Student: The target is a bacterial DUF523 domain-containing protein: MEKLLISTCLLGVETRYDGGHNLLPKLHLLKERYILISACPEVDGGLPTPRDPAERIGESVLTITNEDVTEQFNLGANIALDLCKKHKIKKALLKKNSPSCGHSQIYDGSFTGNLINRDGVTAELLKANGIKVYNEDEIDKLL

The starting minibinder is: MIRVNLYDPEDDTYVLIFPEDGGPVLTPRPYEGPGLVVRSMEEARRAARRAERHLRIRLQIQVVN

Computed backbone of the complex, before any changes:
Amino acid sequence: MEKLLISTCLLGVETRYDGGHNLLPKLHLLKERYILISACPEVDGGLPTPRDPAERIGESVLTITNEDVTEQFNLGANIALDLCKKHKIKKALLKKNSPSCGHSQIYDGSFTGNLINRDGVTAELLKANGIKVYNEDEIDKLL
Amino acid sequence: MIRVNLYDPEDDTYVLIFPEDGGPVLTPRPYEGPGLVVRSMEEARRAARRAERHLRIRLQIQVVN
Repeated sequence: MEKLLISTCLLGVETRYDGGHNLLPKLHLLKERYILISACPEVDGGLPTPRDPAERIGESVLTITNEDVTEQFNLGANIALDLCKKHKIKKALLKKNSPSCGHSQIYDGSFTGNLINRDGVTAELLKANGIKVYNEDEIDKLL
Repeated sequence: MIRVNLYDPEDDTYVLIFPEDGGPVLTPRPYEGPGLVVRSMEEARRAARRAERHLRIRLQIQVVN
């Protein structure tokens, strides 16, 4: 069965207090088609949980408190790539808009909610290495 | 209640089992959350065997305290 890399945050149960929809129903369908391998590049690269929000600026990643976390993001991205090589992964389902996992759109580094056409650190590295990246809005393309 | 990690020493990889959607997920590190919570070691072994068959790997059960 084909293996799929998935952002760890997409595996978390975000509350169903009001019975709202989330990723969980389609996650079951993904598990029928793929063996899921999770990655959290920010944590894997050494960042704590919880942590300050971060956005990508130029060649750097800075937190809202102006801490430079670029090296942690790069380390986490390389760990994710190594997982892909180890498990022969061709596809990744990554959290949209994340400064690490966002594919095609991320926030611009102003911490004002402004999206620009750019990849997060991990998404960029995986794409450069031939791995197709999808976000949670594109799950149907993986089914 | 017993909290356990399911670990594959050959690949240095952990397996997460989510009760609501049933299927196992591979991860490079133990989750910092509750892990797999079971009522007995027999229950842990059954969960591990199901994951081993599904993933075609061998798992060690590590009790977390």

All structures and binding effects here are predicted by a model, with none measured in a laboratory.

What does L26F+R29E do in the first trial?

Tutor: It is predicted to diminish binding. Binder L26 lies against target I35 and I37 and forms backbone hydrogen bonds with L36 and S38, while binder R29 grazes target V43 and D44. The variant cannot be placed reliably, so its contacts are unknown and neither change can be singled out.

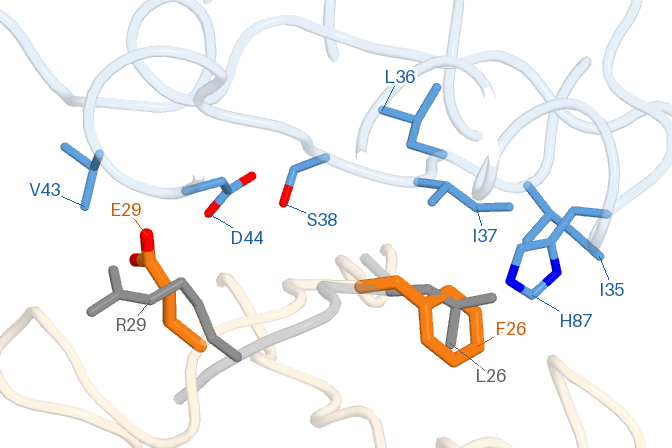
L26F+R29E is overlaid on the parent's pose near target I35, I37, V43 and D44, with old side chains gray, new ones orange and target residues blue. Dashes in these pictures mark polar contacts in a single prediction; the discussion ignores those that don't recur across predictions.

Student: What about P28V?

Tutor: It ranks lower than the start. The binder's loop proline rests on target L83, and with valine the binding position becomes uncertain. Both are nonpolar, so proline's shape or its restraint on the backbone may matter.

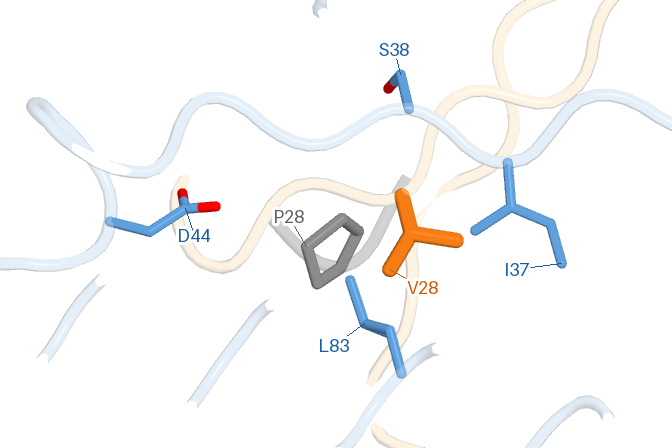
P28V is overlaid on the parent's pose near target D44 and L83.

Student: And V25L+L26F?

Tutor: Predicted affinity falls. These neighbors sit on the binder's third strand, where V25 meets target L11 and L36, and L26 pairs with the target's strand. Larger side chains might crowd that pairing, but there is no dependable pose to check.

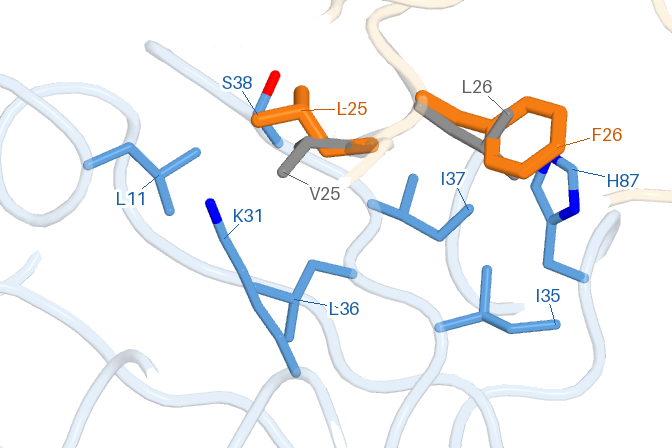
V25L+L26F is shown with target L11 and I35 through S38.

Student: How does D21Y+G23E fare?

Tutor: It gives a predicted loss. Target K31 forms a salt bridge with binder D21, in a loop, and a hydrogen bond with the backbone of binder G23, on the third strand. Tyrosine removes the charge that bridge needs, a possible cause, though the variant's placement is too uncertain to tell.

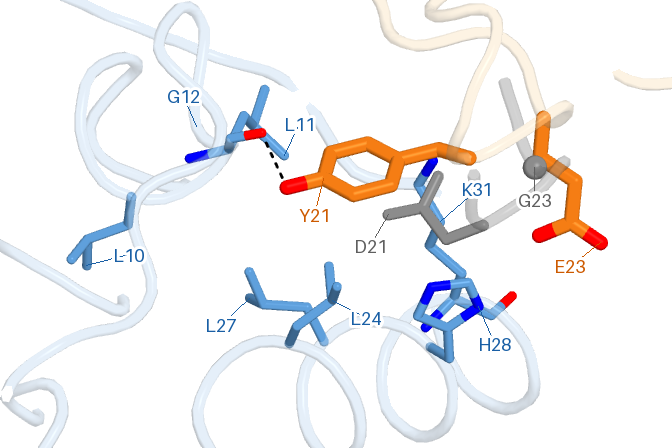
D21Y+G23E is shown with target L27, H28 and K31.

Student: What happens with P34Y?

Tutor: It is predicted to boost binding and becomes the parent, the design that further changes build on. This loop proline has no stable contact with the target, whereas tyrosine brushes target G12, V13 and E14. Its longer reach may help, although the binder also shifts, so those light contacts may not be the whole explanation.

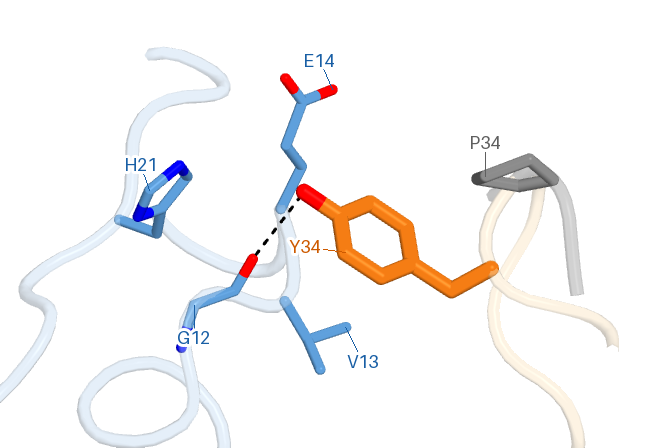
P34Y is shown with target G12, V13 and E14.

Student: On that parent, what does P28Y+R29L do?

Tutor: It ranks lower. In the parent, P28 sits against target L83, while R29 lies along target D44 and hydrogen bonds to the backbone of V43. Leucine's side chain cannot make that bond, and tyrosine is much bulkier than proline. Either could matter, but the model offers no trustworthy arrangement for the variant.

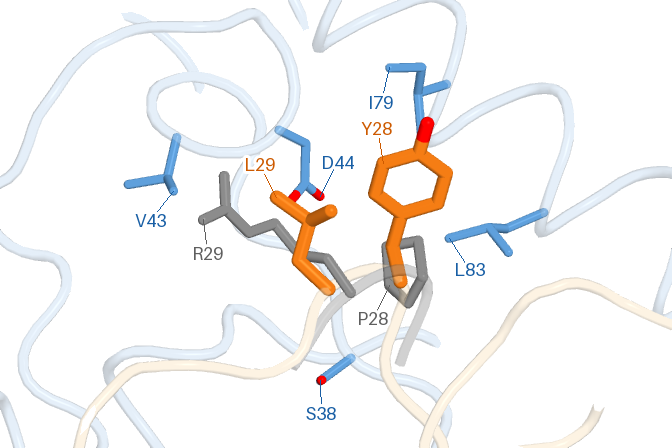
P28Y+R29L is shown with target V43, D44 and L83.

Student: And D12S?

Tutor: Predicted affinity falls. Binder D12, on the second strand, only skims target K86, and serine holds no lasting contact. Binder G23 also loses its bond to target K31, and binder L55 its contact with target I35. The negative charge may help position the binder near the lysine.

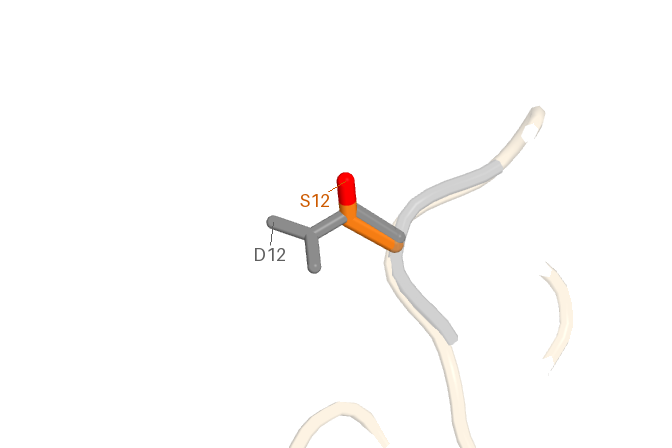
D12S is shown with no target residue near enough to draw.

Student: What comes of G23F+R29Q?

Tutor: A large predicted gain makes this the new parent. Where glycine offers a backbone bond to target K31, binder F23 lies against K31 and L36. Binder Q29 hydrogen bonds to target D44, replacing arginine's bond to the V43 backbone. The pose shifts, bringing binder F18 against target L27 and K31, and binder P28 against D44, while binder D11, D21 and T27 each give up a contact. A ring covering leucine and the nonpolar stem of lysine plausibly helps, but this trial cannot separate the two changes.

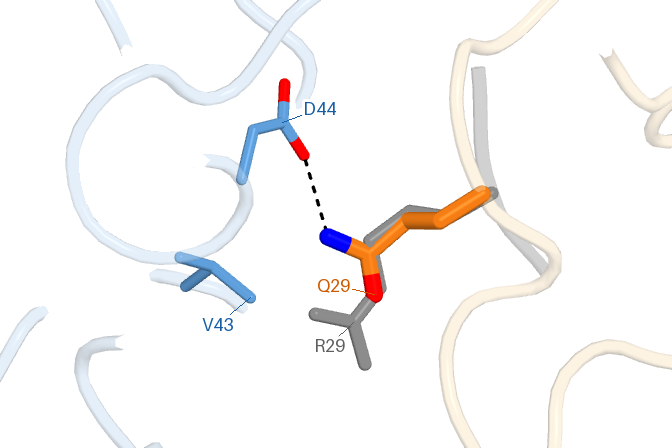
R29Q is shown with target V43 and D44.

Student: How about P28W+Y31N?

Tutor: It ranks far lower. Binder Y31, in a loop, hydrogen bonds to target T8, D44 and the backbone of C40, and nestles against T8, V13, T15 and V43. Asparagine scarcely reaches T8 and V43. Binder W28 keeps proline's contacts with target D44 and I79 but loses L83. Both losses may contribute.

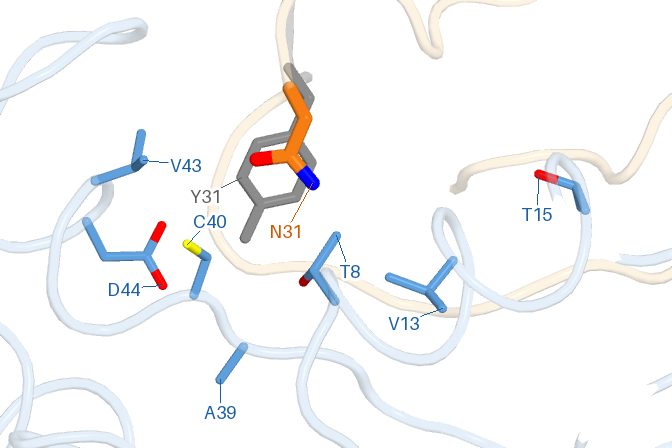
Y31N is shown with target T8, C40, V43 and D44.

Student: And P28H+Y34R?

Tutor: Predicted affinity falls sharply. Like tryptophan, histidine at binder position 28 touches target D44 and I79 but misses L83. Binder R34 keeps target V13 but lacks tyrosine's packing and backbone bond with target E14. Arginine forms no salt bridge with that glutamate despite their opposite charges.

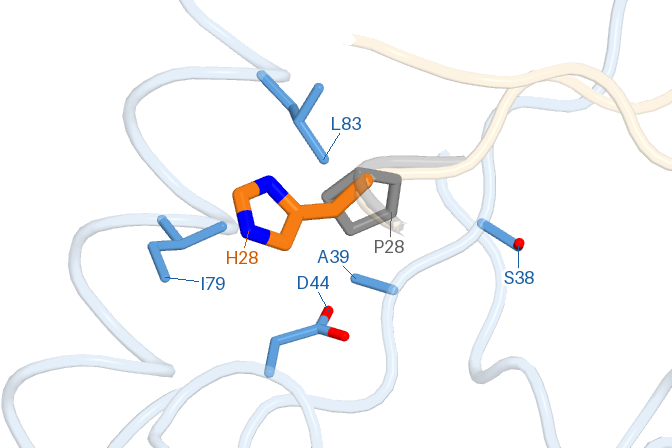
P28H is shown with target D44, I79 and L83.

Student: What does F18L+L55H do?

Tutor: It ranks higher, and both changes are carried forward. On the binder's second strand, F18 contacts target L11, L27 and K31, whereas leucine only grazes L11 and K31. In the binder's helix, L55 brushes target I35, and histidine brushes both I35 and L36. These sparse contacts do not explain the gain.

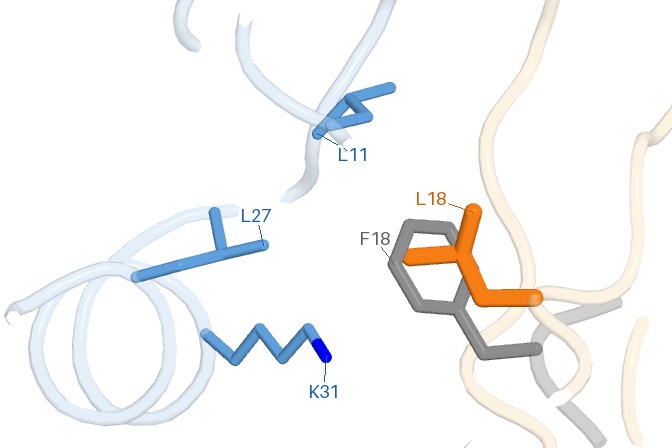
F18L is shown with target L11, L27 and K31.

Student: What about Q29R+Y34Q?

Tutor: The pair is predicted to diminish binding. Binder R29 trades glutamine's bond to target D44 for packing there and a bond to the V43 backbone. Binder Q34 still touches target V13 but loses the bond to the E14 backbone. Between them, binder Y31 loses its hold on target T8 and its bond to C40, suggesting that the loop's residues position one another.

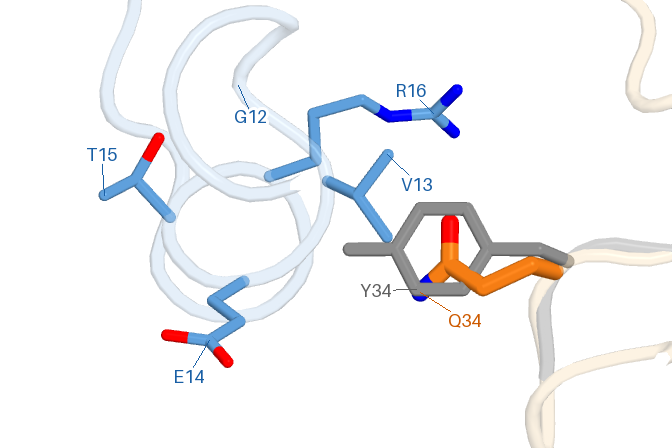
Y34Q is shown with target V13 and E14.

Student: How does Y31N+Y34K compare with the parent?

Tutor: It brings a large predicted loss. Binder N31 keeps none of tyrosine's contacts with target T8, C40, V43 and D44. Binder K34 merely skims target E14, without the backbone bond or the V13 contact. Removing both rings probably leaves this loop little to grip with.

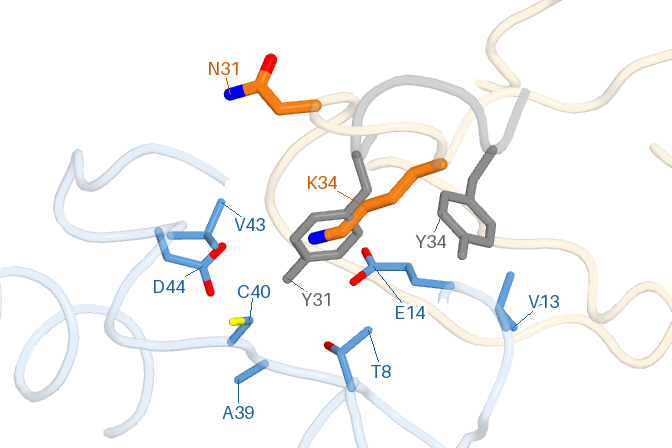
Y31N+Y34K is shown with target T8, V13, E14 and D44.

Student: And L16V+Y31F?

Tutor: It ranks lower. Binder F31 rests against target T8 and V13, but without a hydroxyl it loses the hydrogen bonds to T8, C40 and D44. On the second strand, binder V16 loses leucine's faint contact with target V13, and binder V25 and Y34 shed contacts too. The hydroxyl looks useful, though the trial does not isolate it.

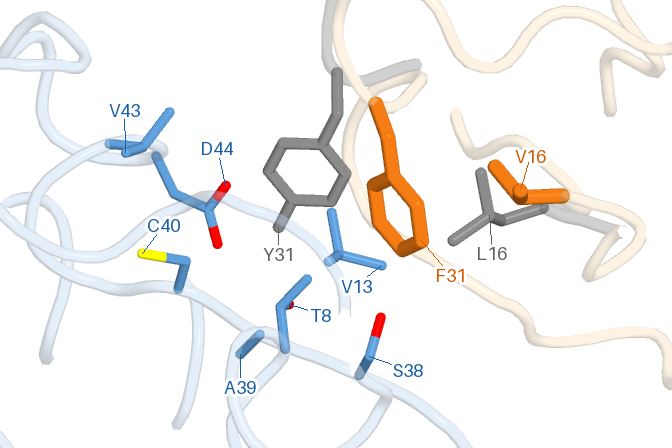
L16V+Y31F is shown with target T8, V13, C40 and D44.

Student: What is the result of D11E+L16Y?

Tutor: Predicted affinity falls. The binder's loop residue 11 keeps its salt bridge with target K86, but the longer glutamate no longer packs against it. Binder Y16 grazes target L11 instead of V13. Binder E20 gains a salt bridge with target K31, yet binder P28, Y31 and Y34 each lose a contact, which may outweigh it.

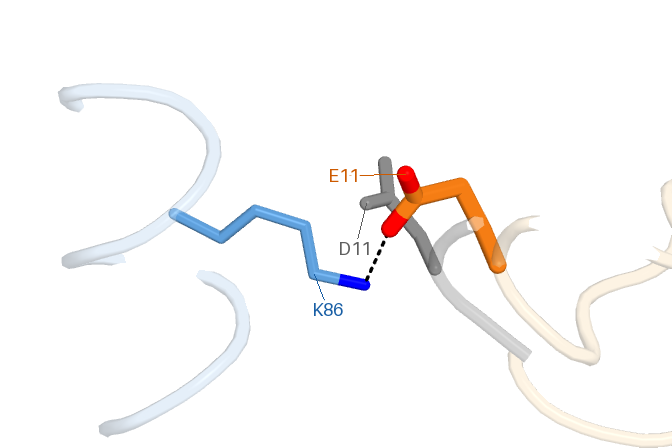
D11E is shown with target K86.

Student: What about L18W+H54W?

Tutor: This gives a predicted loss. Binder W18 presses on target L11 and V13, where leucine makes only light contacts, and helix residue W54 adds target M1 to histidine's contact with I35. However, binder Q29 loses its hydrogen bond to target D44, and binder Y31 its bonds to T8 and C40. The added bulk may nudge that loop out of alignment.

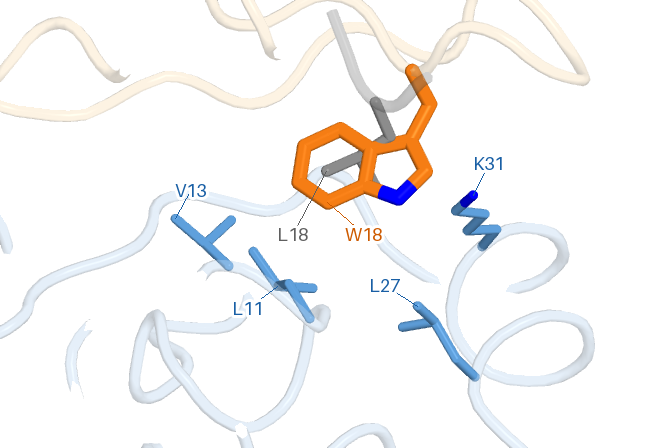
L18W is shown with target L11, V13, L27 and K31.

Student: And F23Q+H55L?

Tutor: It ranks far lower. Binder Q23 keeps target K31 but loses L36. Binder L55 brushes only target I35, also giving up L36, and neighboring H54 comes off I35. Covering this nonpolar stretch of the target's strand seems important, though each change's share is unknown.

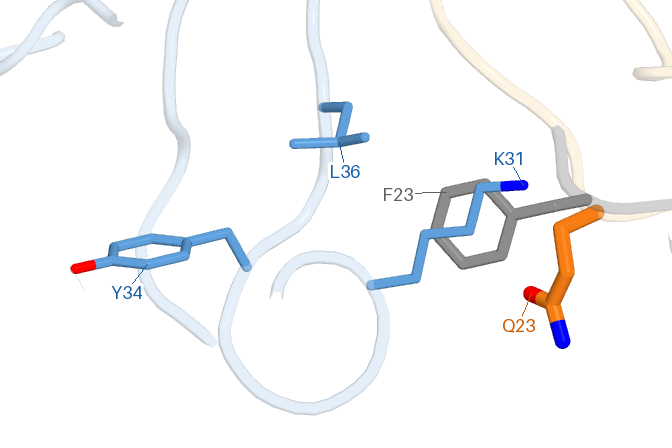
F23Q is shown with target K31, Y34 and L36.

Student: What does Y34D do?

Tutor: It is predicted to diminish binding. Aspartate hardly reaches target V13 and loses the bond to the E14 backbone, while binder Y31 loses its bond to target T8. As a single change, this supports a role for tyrosine at binder position 34, probably through its reach and broad ring. Repulsion from target E14 could add to aspartate's cost.

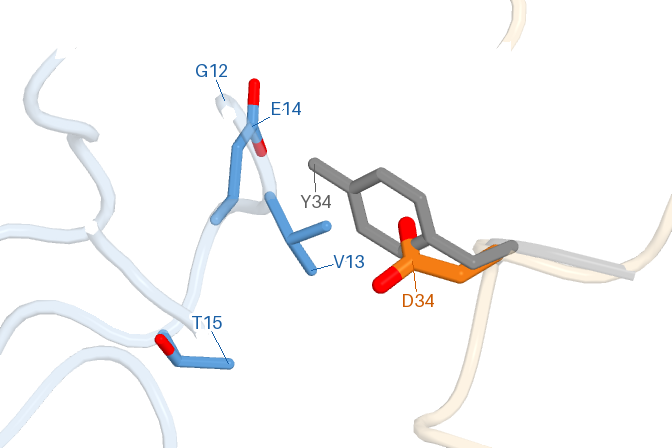
Y34D is shown with target G12 through T15.

Student: How does D11Y+Y31R fare?

Tutor: Predicted affinity falls steeply. Binder R31 hydrogen bonds to target T8, touches V13 and forms a salt bridge with D44, but loses tyrosine's contacts with C40 and V43. Binder Y11 lies against target K86 and H87, with a backbone hydrogen bond to K86 replacing the salt bridge. The new contacts apparently cannot make up for the lost ring, the lost negative charge, or both.

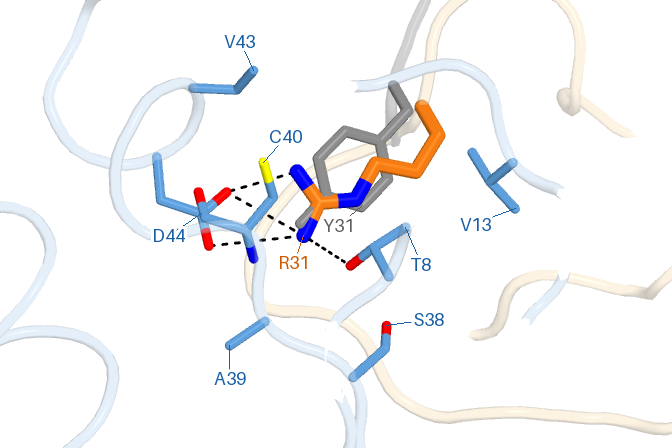
Y31R is shown with target T8, V13, C40 and D44.

Student: Which design ranks highest overall?

Tutor: The one carrying F18L+G23F+R29Q+P34Y+L55H, which ranks far above the start and has a confidently predicted interface: MIRVNLYDPEDDTYVLILPEDGFPVLTPQPYEGYGLVVRSMEEARRAARRAERHHRIRLQIQVVN

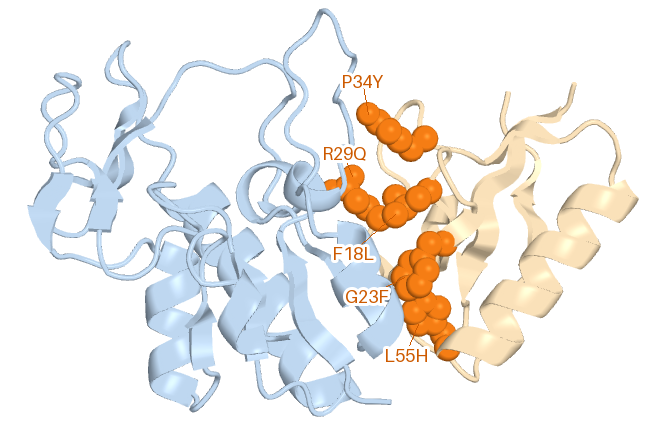
The whole complex shows the target in pale blue and the binder in pale orange, with side chains that differ from the start as orange spheres.

Student: What does this target want from a binder?

Tutor: The predictions favor a binder strand that pairs, through the backbone of L26, with target L36 and S38. Along it they favor nonpolar side chains: V25 and L26, plus F23 over target K31 and L36.

In the following loop, they favor proline at 28 against target I79 and L83, glutamine at 29 bonding to target D44, and two tyrosines. Binder Y31 combines ring packing with hydrogen bonds to target T8, C40 and D44, while binder Y34 reaches target V13 and the E14 backbone. Around these, binder D11 and D21 pair with target K86 and K31 respectively, and binder H54 rests on target I35. Binder L18 and H55 are favored together, for unclear reasons.

The predictions argue against replacing binder P28, Y34 or D12. With less certainty, because those changes come in pairs, they also argue against replacing Y31 or F23, enlarging L26, or putting tryptophans at 18 and 54. Extra contacts elsewhere tend to rank lower when they cost the loop around binder Y31 its hydrogen bonds.